Side-chain replacements in a minibinder for a YggL family protein

A tryptophan, set beside two tyrosines on one helix, was the landmark of the binding site on the target, a YggL family protein from Uliginosibacterium sp. The site also took in neighboring strands and loops. All structures and effects on binding were computed, and none was tested experimentally.

Target sequence: METTKVSRNRVRRLNTRQRKKLYLGEFQELLFELRVEFRTPLEAGAYYQVWDPLILFIEARGLAVAGLGGRFPLAATDGLIFAANRGSPTDADRAAVLAWLEARPEVLSVAAGEFTDAWHGEGGL

Starting binder: DLLEKIFEILELIEEAMDSGDSSLTARLEVELIKMFRDLKDEDYEEEIDEVEEFFDDFFDFMADKGEENNNFEYYFRRRLKQ

Folding the sequences together gives this model.
């Protein structure tokens, strides 16, 4: 149809159910990037000893993560942290994940990115 | 049909990885995880073998691309082992 672009006028014309289905307006969901560097490249066993508790910590906050992959021995990795259900991570969530990872003896550095739209990316509304 | 959308997203991820678009790949993985979490048991129980084969092929593709440790496999295995 004629509206190949997503615009503020199109968003305003959607009803609540349509906005919810499309994750627009008040239903926007955000995520943040997480980057981790290790003091030494980790073999699989050592990495999973960090990864398992990290996932449990993230899930306990109602969050999930995509990525955190790479080739072993793993010197660095990254992922995207997002809400497991409807919603977005908060500033407190981002701070908690950073603090948790900074406390790991295996971790040299950790950084988090700014919140960005989870569904529409940089090109979205 | 949510299962069909999941299969479509998997194909899009493969295409994004082949093109080297890591930003798009990561965003599609987020979408995949959220859709997979919403999948109900009745949506796939009769097709479980087909679903497992499709994802096994996808994980083989990921490993071939050097993504040996990817947290989506964790979510997939956790969901199917409930």
């Amino acid at each position: 149809m004629e509206t190949t672009k997503v615009s503020r006028n199109r968003v305003r014309r959607l009803n609540t159910r349509q906005r919810k289905k499309l994750y627009l307006g008040e239903f926007q969901e955000l995520l943040f990037e997480l980057r981790v560097e290790f003091r030494t490249p980790l073999e699989a066993g050592a990495y999973y000893q960090v990864w398992d508790p990290l996932i449990l910590f993230i899930e306990a906050r109602g969050l999930a993560v995509a990525g955190l992959g790479g080739r072993f021995p793993l010197a660095a990795t990254d992922g995207l942290i997002f809400a497991a259900n409807r919603g977005s991570p908060t500033d407190a969530d981002r701070a908690a994940v950073l603090a948790w990872l900074e406390a790991r003896p295996e971790v040299l550095s950790v950084a988090a990115g700014e919140f960005t739209d989870a569904w529409h990316g940089e090109g979205g509304l | 049909d949510l299962l069909e959308k999941i299969f479509e997203i998997l194909e899009l991820i493969e295409e994004a990885m082949d093109s080297g678009d890591s930003s798009l790949t990561a965003r599609l993985e987020v979408e995949l995880i959220k859709m997979f979490r919403d999948l109900k048991d009745e949506d796939y129980e009769e097709e479980i073998d087909e679903v497992e084969e499709f994802f096994d092929d996808f994980f083989d593709f990921m490993a071939d691309k050097g993504e040996e440790n990817n947290n989506f496999e964790y979510y997939f295995r956790r969901r199917l082992k409930q």

The 82-residue binder met the target mainly through its second and fourth helices and the loop preceding the fourth. Each design was made from, and compared with, the best so far, called the parent. Replaced residues always belong to the binder.

1. Introducing methionine in place of Arg27 and alanine in place of Asn70 was predicted to lower binding. Arg27 had hydrogen-bonded to the target's Thr116 and Asp117 backbone, which methionine cannot reproduce, while Asn70 had no stable partner. The design could not be placed reliably on the target, so blaming the lost bonds remained an inference. The starting binder stayed the parent.

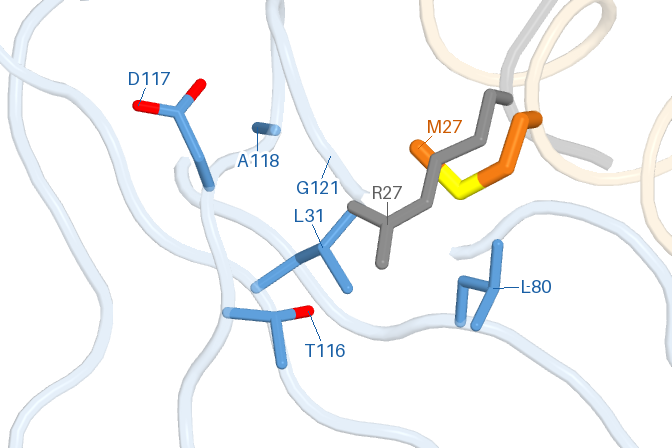
Methionine in place of Arg27 near target Thr116 and Asp117, with the old side chain gray, the new one orange and target residues blue. Dashes in these pictures mark polar contacts in a single prediction; only those that persist from model to model count as bonds in the text.

2. With histidine in place of Glu31 and arginine in place of Tyr74, the computed verdict for binding was improvement. His31 kept the packing against target Trp119 and added a hydrogen bond to the target's Ala118 backbone. Tyr74 had rested on target Trp51 and Ile55, whereas Arg74 lay against target Tyr48 and formed a salt bridge with target Asp52. Arginine's long stem and charged tip plausibly suited this aromatic yet acidic helix, although either replacement could have helped. Both were carried forward.

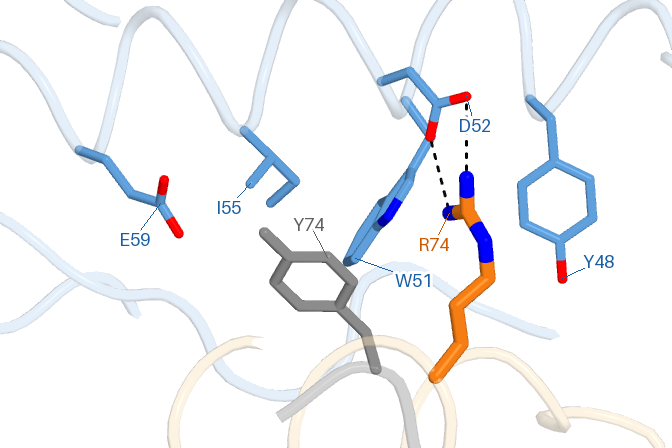
Arginine in place of Tyr74, with target Tyr48, Trp51, Asp52 and Ile55.

3. Tryptophan in place of Asp38 and methionine in place of Arg78 were tried; modeled binding held about steady. Trp38 lost the aspartate's hydrogen bond to target Tyr23 and salt bridge with target Arg86. Met78 traded a salt bridge with target Glu59 for packing on target Asp52, Ile55 and Leu56, which may have offset the losses. The parent was kept.

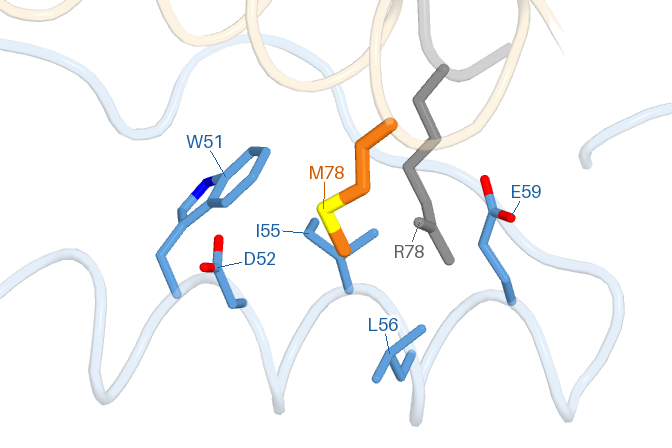
Methionine in place of Arg78, with target Asp52, Ile55, Leu56 and Glu59.

4. Introducing serine in place of Asp1, lysine in place of Ala26 and alanine in place of Asn71 was predicted to raise binding greatly. Lys26 kept alanine's contact with target Leu80 and reached target Gly67 and Asp78, forming a salt bridge with the latter. Asn71 had engaged target Tyr47, Tyr48 and Trp51. In a shifted pose, Ala71 sat against target Val65 and Ala66, its backbone hydrogen-bonded to that of target Gly67. Position 1 made no lasting contact. The added charge pair and snug fit were likely, though inseparable, contributors. This design became the parent.

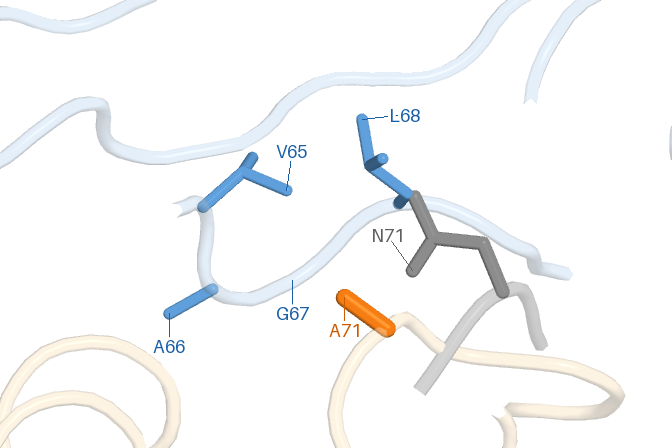
Alanine in place of Asn71 beside target Val65, Ala66 and Gly67, with the old binder laid onto the new pose.

5. With threonine in place of Ile9 and lysine in place of Arg78, the modeled verdict was impairment. Thr9 gave up packing on target Met1. Lys78 preserved the charge but not the salt bridge with target Glu59, perhaps for want of arginine's reach. Neither replacement was retained.

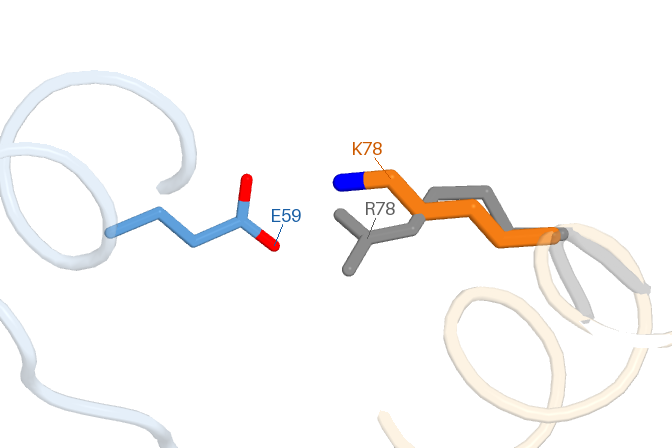
Lysine in place of Arg78 near target Glu59, with the old binder laid onto the new pose.

6. Aspartate was tried in place of both Glu29 and Val30; predicted binding dropped sharply, and no trustworthy pose emerged. Glu29 had touched target Ala66 and hydrogen-bonded to the target's Gly67 backbone, while Val30 had nestled against target Leu80 and Phe82. Burying a carboxylate on that hydrophobic patch would probably be costly. The parent stood.

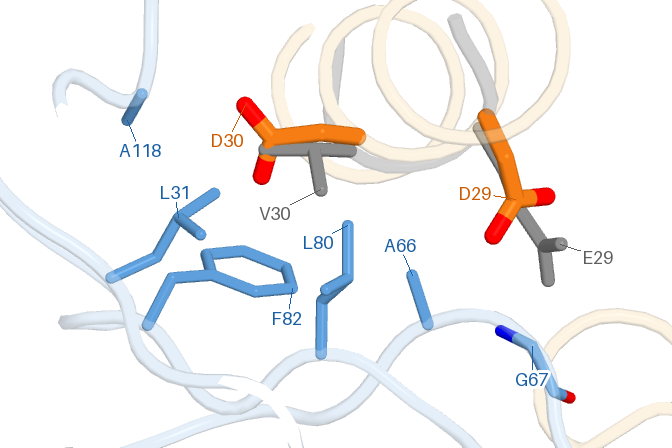
Aspartates in place of Glu29 and Val30 near target Ala66, Gly67, Leu80 and Phe82, laid onto the earlier design's pose.

7. Introducing proline in place of Asn70 and lysine in place of Arg78 was expected to lower binding. Asn70 had only grazed the target's Gly67 to Gly69, and Pro70 gained packing on target Tyr48 and Trp51. However, binder Asn69 lost hydrogen bonds to target Tyr47 and Tyr48, suggesting a disturbed loop, and Lys78 again missed target Glu59. The design was set aside.

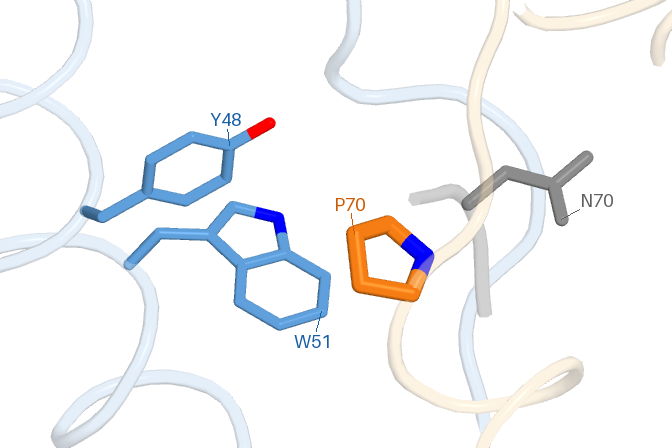
Proline in place of Asn70 beside target Tyr48 and Trp51, with the old binder laid onto the new pose.

8. With aspartate in place of Glu29 and tyrosine in place of Arg78, the computed verdict was weaker binding. The shorter Asp29 lost the bond to the target's Gly67 backbone and scarcely reached target Ala66. Tyr78 found nothing to replace the salt bridge with target Glu59. Binder Lys26 also switched from target Asp78 to target Glu33. The parent remained unchanged.

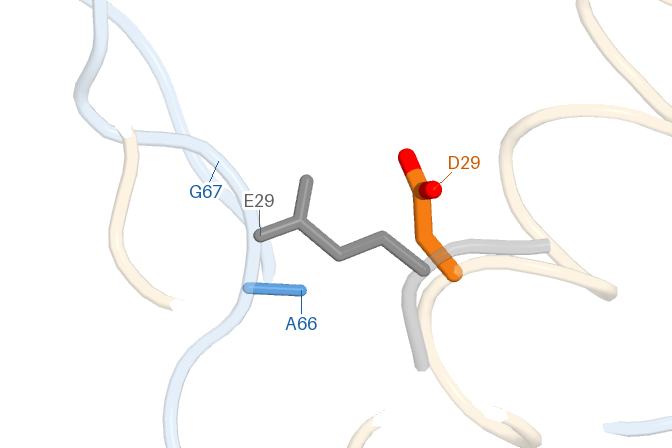
Aspartate in place of Glu29, with target Ala66 and Gly67.

9. Methionine in place of Asn69 and leucine in place of Asn70 were tried; binding fell in the model. Asn69 had packed among target Tyr47, Tyr48 and Phe72, hydrogen-bonding to both tyrosines, but Met69 held no stable contact. Leu70 reached target Tyr48 and Trp51, yet the binder loop lost backbone bonds to target Gly70 and Arg71. Hydrophobic packing apparently did not repay those losses, and neither replacement was kept.

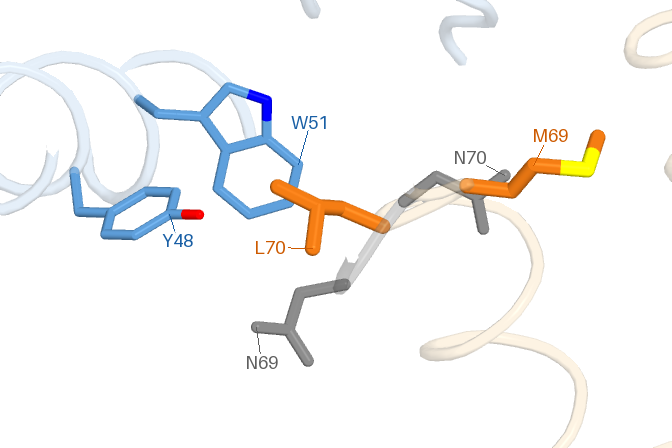
Methionine and leucine in place of Asn69 and Asn70 near target Tyr48 and Trp51, with the old binder laid onto the new pose.

10. Introducing glutamate in place of Leu12 and proline in place of Asn70 was predicted to weaken binding. Glu12 lost leucine's contact with target Met1. Pro70 leaned on target Trp51, but the pose moved, and binder Glu29 and Ile33 both left target Ala66. Proline may again have constrained the loop unfavorably. The parent was retained.

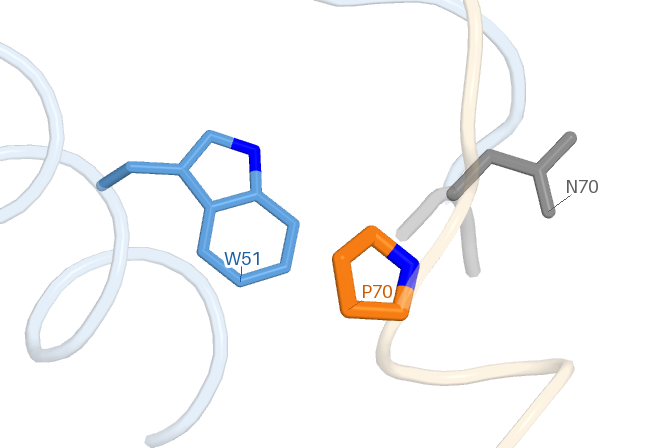
Proline in place of Asn70 beside target Trp51, with the old binder laid onto the new pose.

11. With glutamine in place of Lys26 and glutamate in place of Asn69, the modeled verdict was severe impairment. Gln26 still packed on target Gly67 and Leu80, but held target Asp78 through neutral hydrogen bonds rather than a salt bridge. Glu69 merely brushed target Tyr48, abandoning asparagine's network among the aromatic rings. Either loss could have mattered, and the design was discarded.

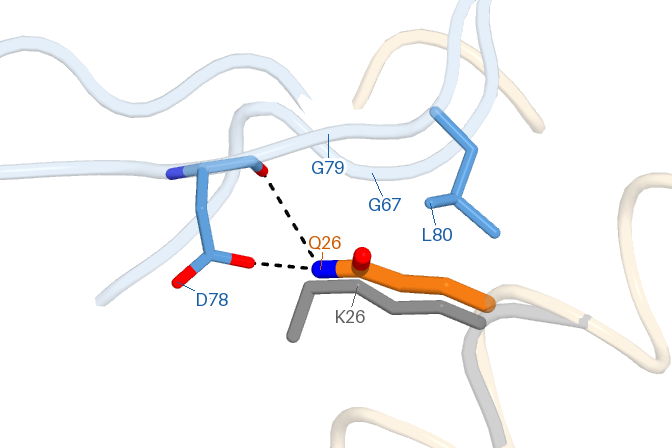
Glutamine in place of Lys26, with target Gly67, Asp78 and Leu80.

12. Lysine in place of Glu29 and aspartate in place of Arg37 were tried; computed binding dropped steeply. Lys29 cannot accept a hydrogen bond as glutamate had from the target's Gly67 backbone. Asp37 lost arginine's bond to the target's Ala84 backbone and hardly touched that residue. Both charge reversals thus seemed to put unsuitable groups opposite the target's main chain. Neither was carried forward.

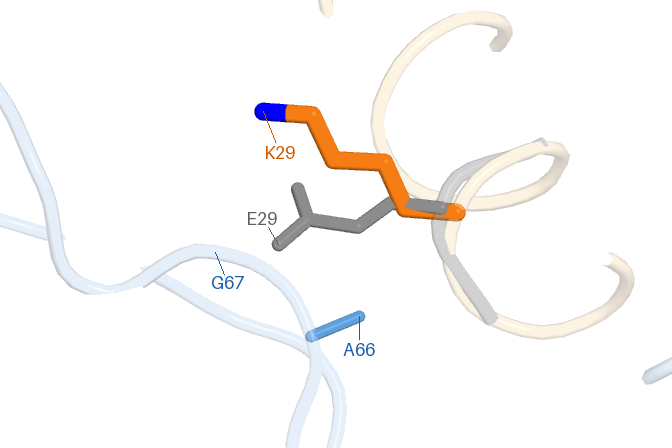
Lysine in place of Glu29, with target Ala66 and Gly67.

13. Introducing arginine in place of Lys65 and aspartate in place of Arg74 was expected to reduce binding. Position 65 only skimmed target Arg71 with either side chain. Asp74 forfeited packing on target Tyr48 and Ile55 and the salt bridge with target Asp52. A short acid facing an acidic helix was the likelier cause. The parent stood.

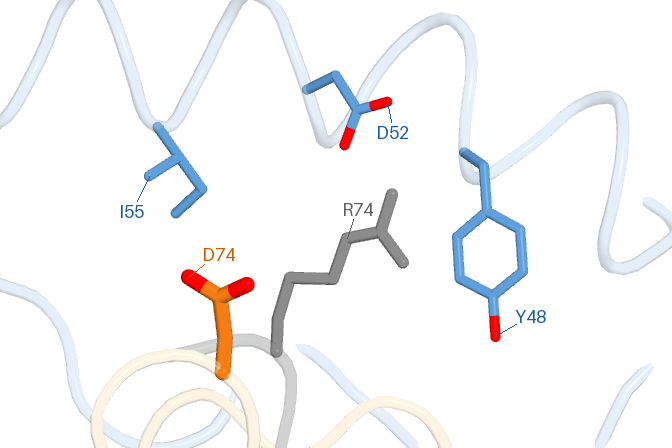
Aspartate in place of Arg74, with target Tyr48, Asp52 and Ile55.

14. With threonine in place of Ile33, glutamate in place of Ala71 and methionine in place of Arg74, the predicted verdict was a large impairment. Thr33 kept target Phe82 but lost target Ala66. As the pose shifted, Glu71 lay by target Tyr47, Tyr48 and Gly69, without alanine's backbone bond to target Gly67, perhaps being too large for the old niche. Met74 packed on target Tyr48 and Trp51 but could form no salt bridge. None was retained.

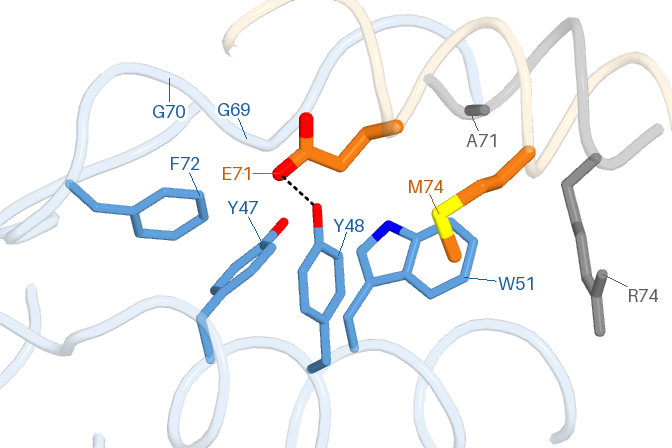
Glutamate and methionine in place of Ala71 and Arg74 near target Tyr47, Tyr48 and Trp51, with the old binder laid onto the new pose.

15. Alanine in place of Val30 and arginine in place of Glu68 were tried; modeled binding rose. Ala30 kept target Phe82 and released target Leu80, which binder Arg27 now touched. Arg68, like glutamate, packed on target Phe72 and shared a backbone hydrogen bond with target Gly70. Binder Arg37 gained a salt bridge with target Glu29, but the contacts at the replaced positions did not explain the gain. This design became the parent.

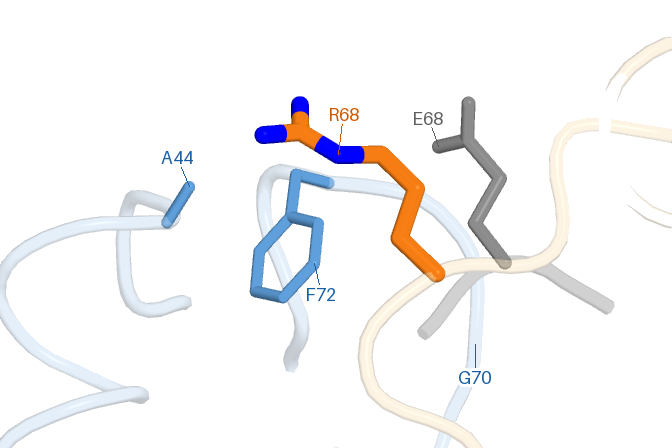
Arginine in place of Glu68, with target Ala44, Gly70 and Phe72.

16. Introducing methionine in place of Asn70 and proline in place of Ala71 was predicted to lower binding greatly. Met70 turned a glancing contact into packing on target Tyr48 and Trp51. Pro71 touched target Trp51, Val65, Gly67 and Leu68 but lost the backbone bond to target Gly67, plausibly because proline has no amide hydrogen. The parent was kept.

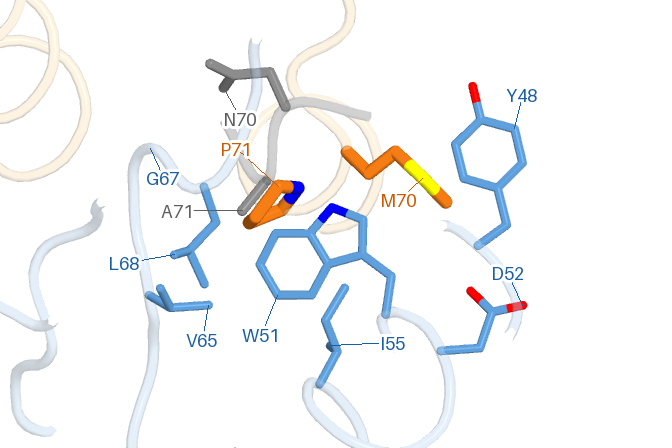
Methionine and proline in place of Asn70 and Ala71, with target Tyr48, Trp51, Val65 and Gly67.

17. With phenylalanine in place of Lys5 and proline in place of Ala71, the computed verdict was a steep loss of binding. Phe5 reached target Met1, where lysine had made no lasting contact. Pro71 packed on target Trp51 and Val65 but again lacked the bond to target Gly67, and binder Glu67 and Arg68 lost their bonds to target Gly70. The recurrence pointed to proline, though it was never tried alone. Neither replacement was kept.

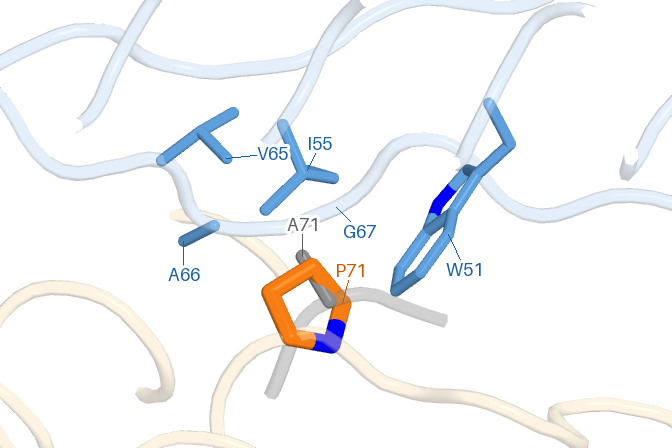
Proline in place of Ala71, with target Trp51, Val65, Ala66 and Gly67.

Design 15 was the best overall, with a confidently modeled interface and far better predicted binding than the starting binder. It carried Ser1, Lys26, Ala30, His31, Arg68, Ala71 and Arg74.

Final binder: SLLEKIFEILELIEEAMDSGDSSLTKRLEAHLIKMFRDLKDEDYEEEIDEVEEFFDDFFDFMADKGERNNAFERYFRRRLKQ

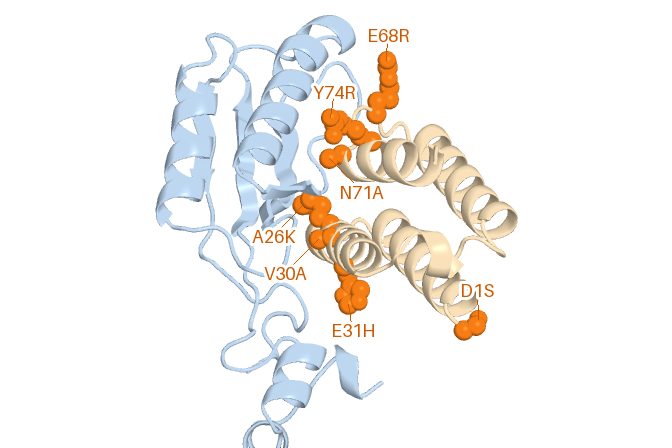
The final complex, with the target pale blue, the binder pale orange and side chains that differ from the start as orange spheres.

On the binder's second helix, the predictions favored nonpolar Ala30 and Ile33 over target Phe82, His31 against target Trp119, and long basic side chains around them. Lys26 paired with target Asp78, Lys34 and Arg37 paired with target Glu29, and Arg27 hydrogen-bonded to target Thr116 and Asp117.

In the binder's loop and fourth helix, the models favored backbone bonding from position 68 to target Gly70, Asn69 among the target's aromatic rings, and a small residue at 71 with its amide free for target Gly67. Arginine at 74 offered both packing and charge, finally lying on target Trp51 and Ile55 and pairing with target Glu59.

With the caution that replacements always came in groups, the predictions argued against acids at binder positions 30, 37, 69, 71 and 74, proline at 70 or 71, shortening or reversing the charge of Glu29, and trading the loop's hydrogen bonds for hydrophobic bulk.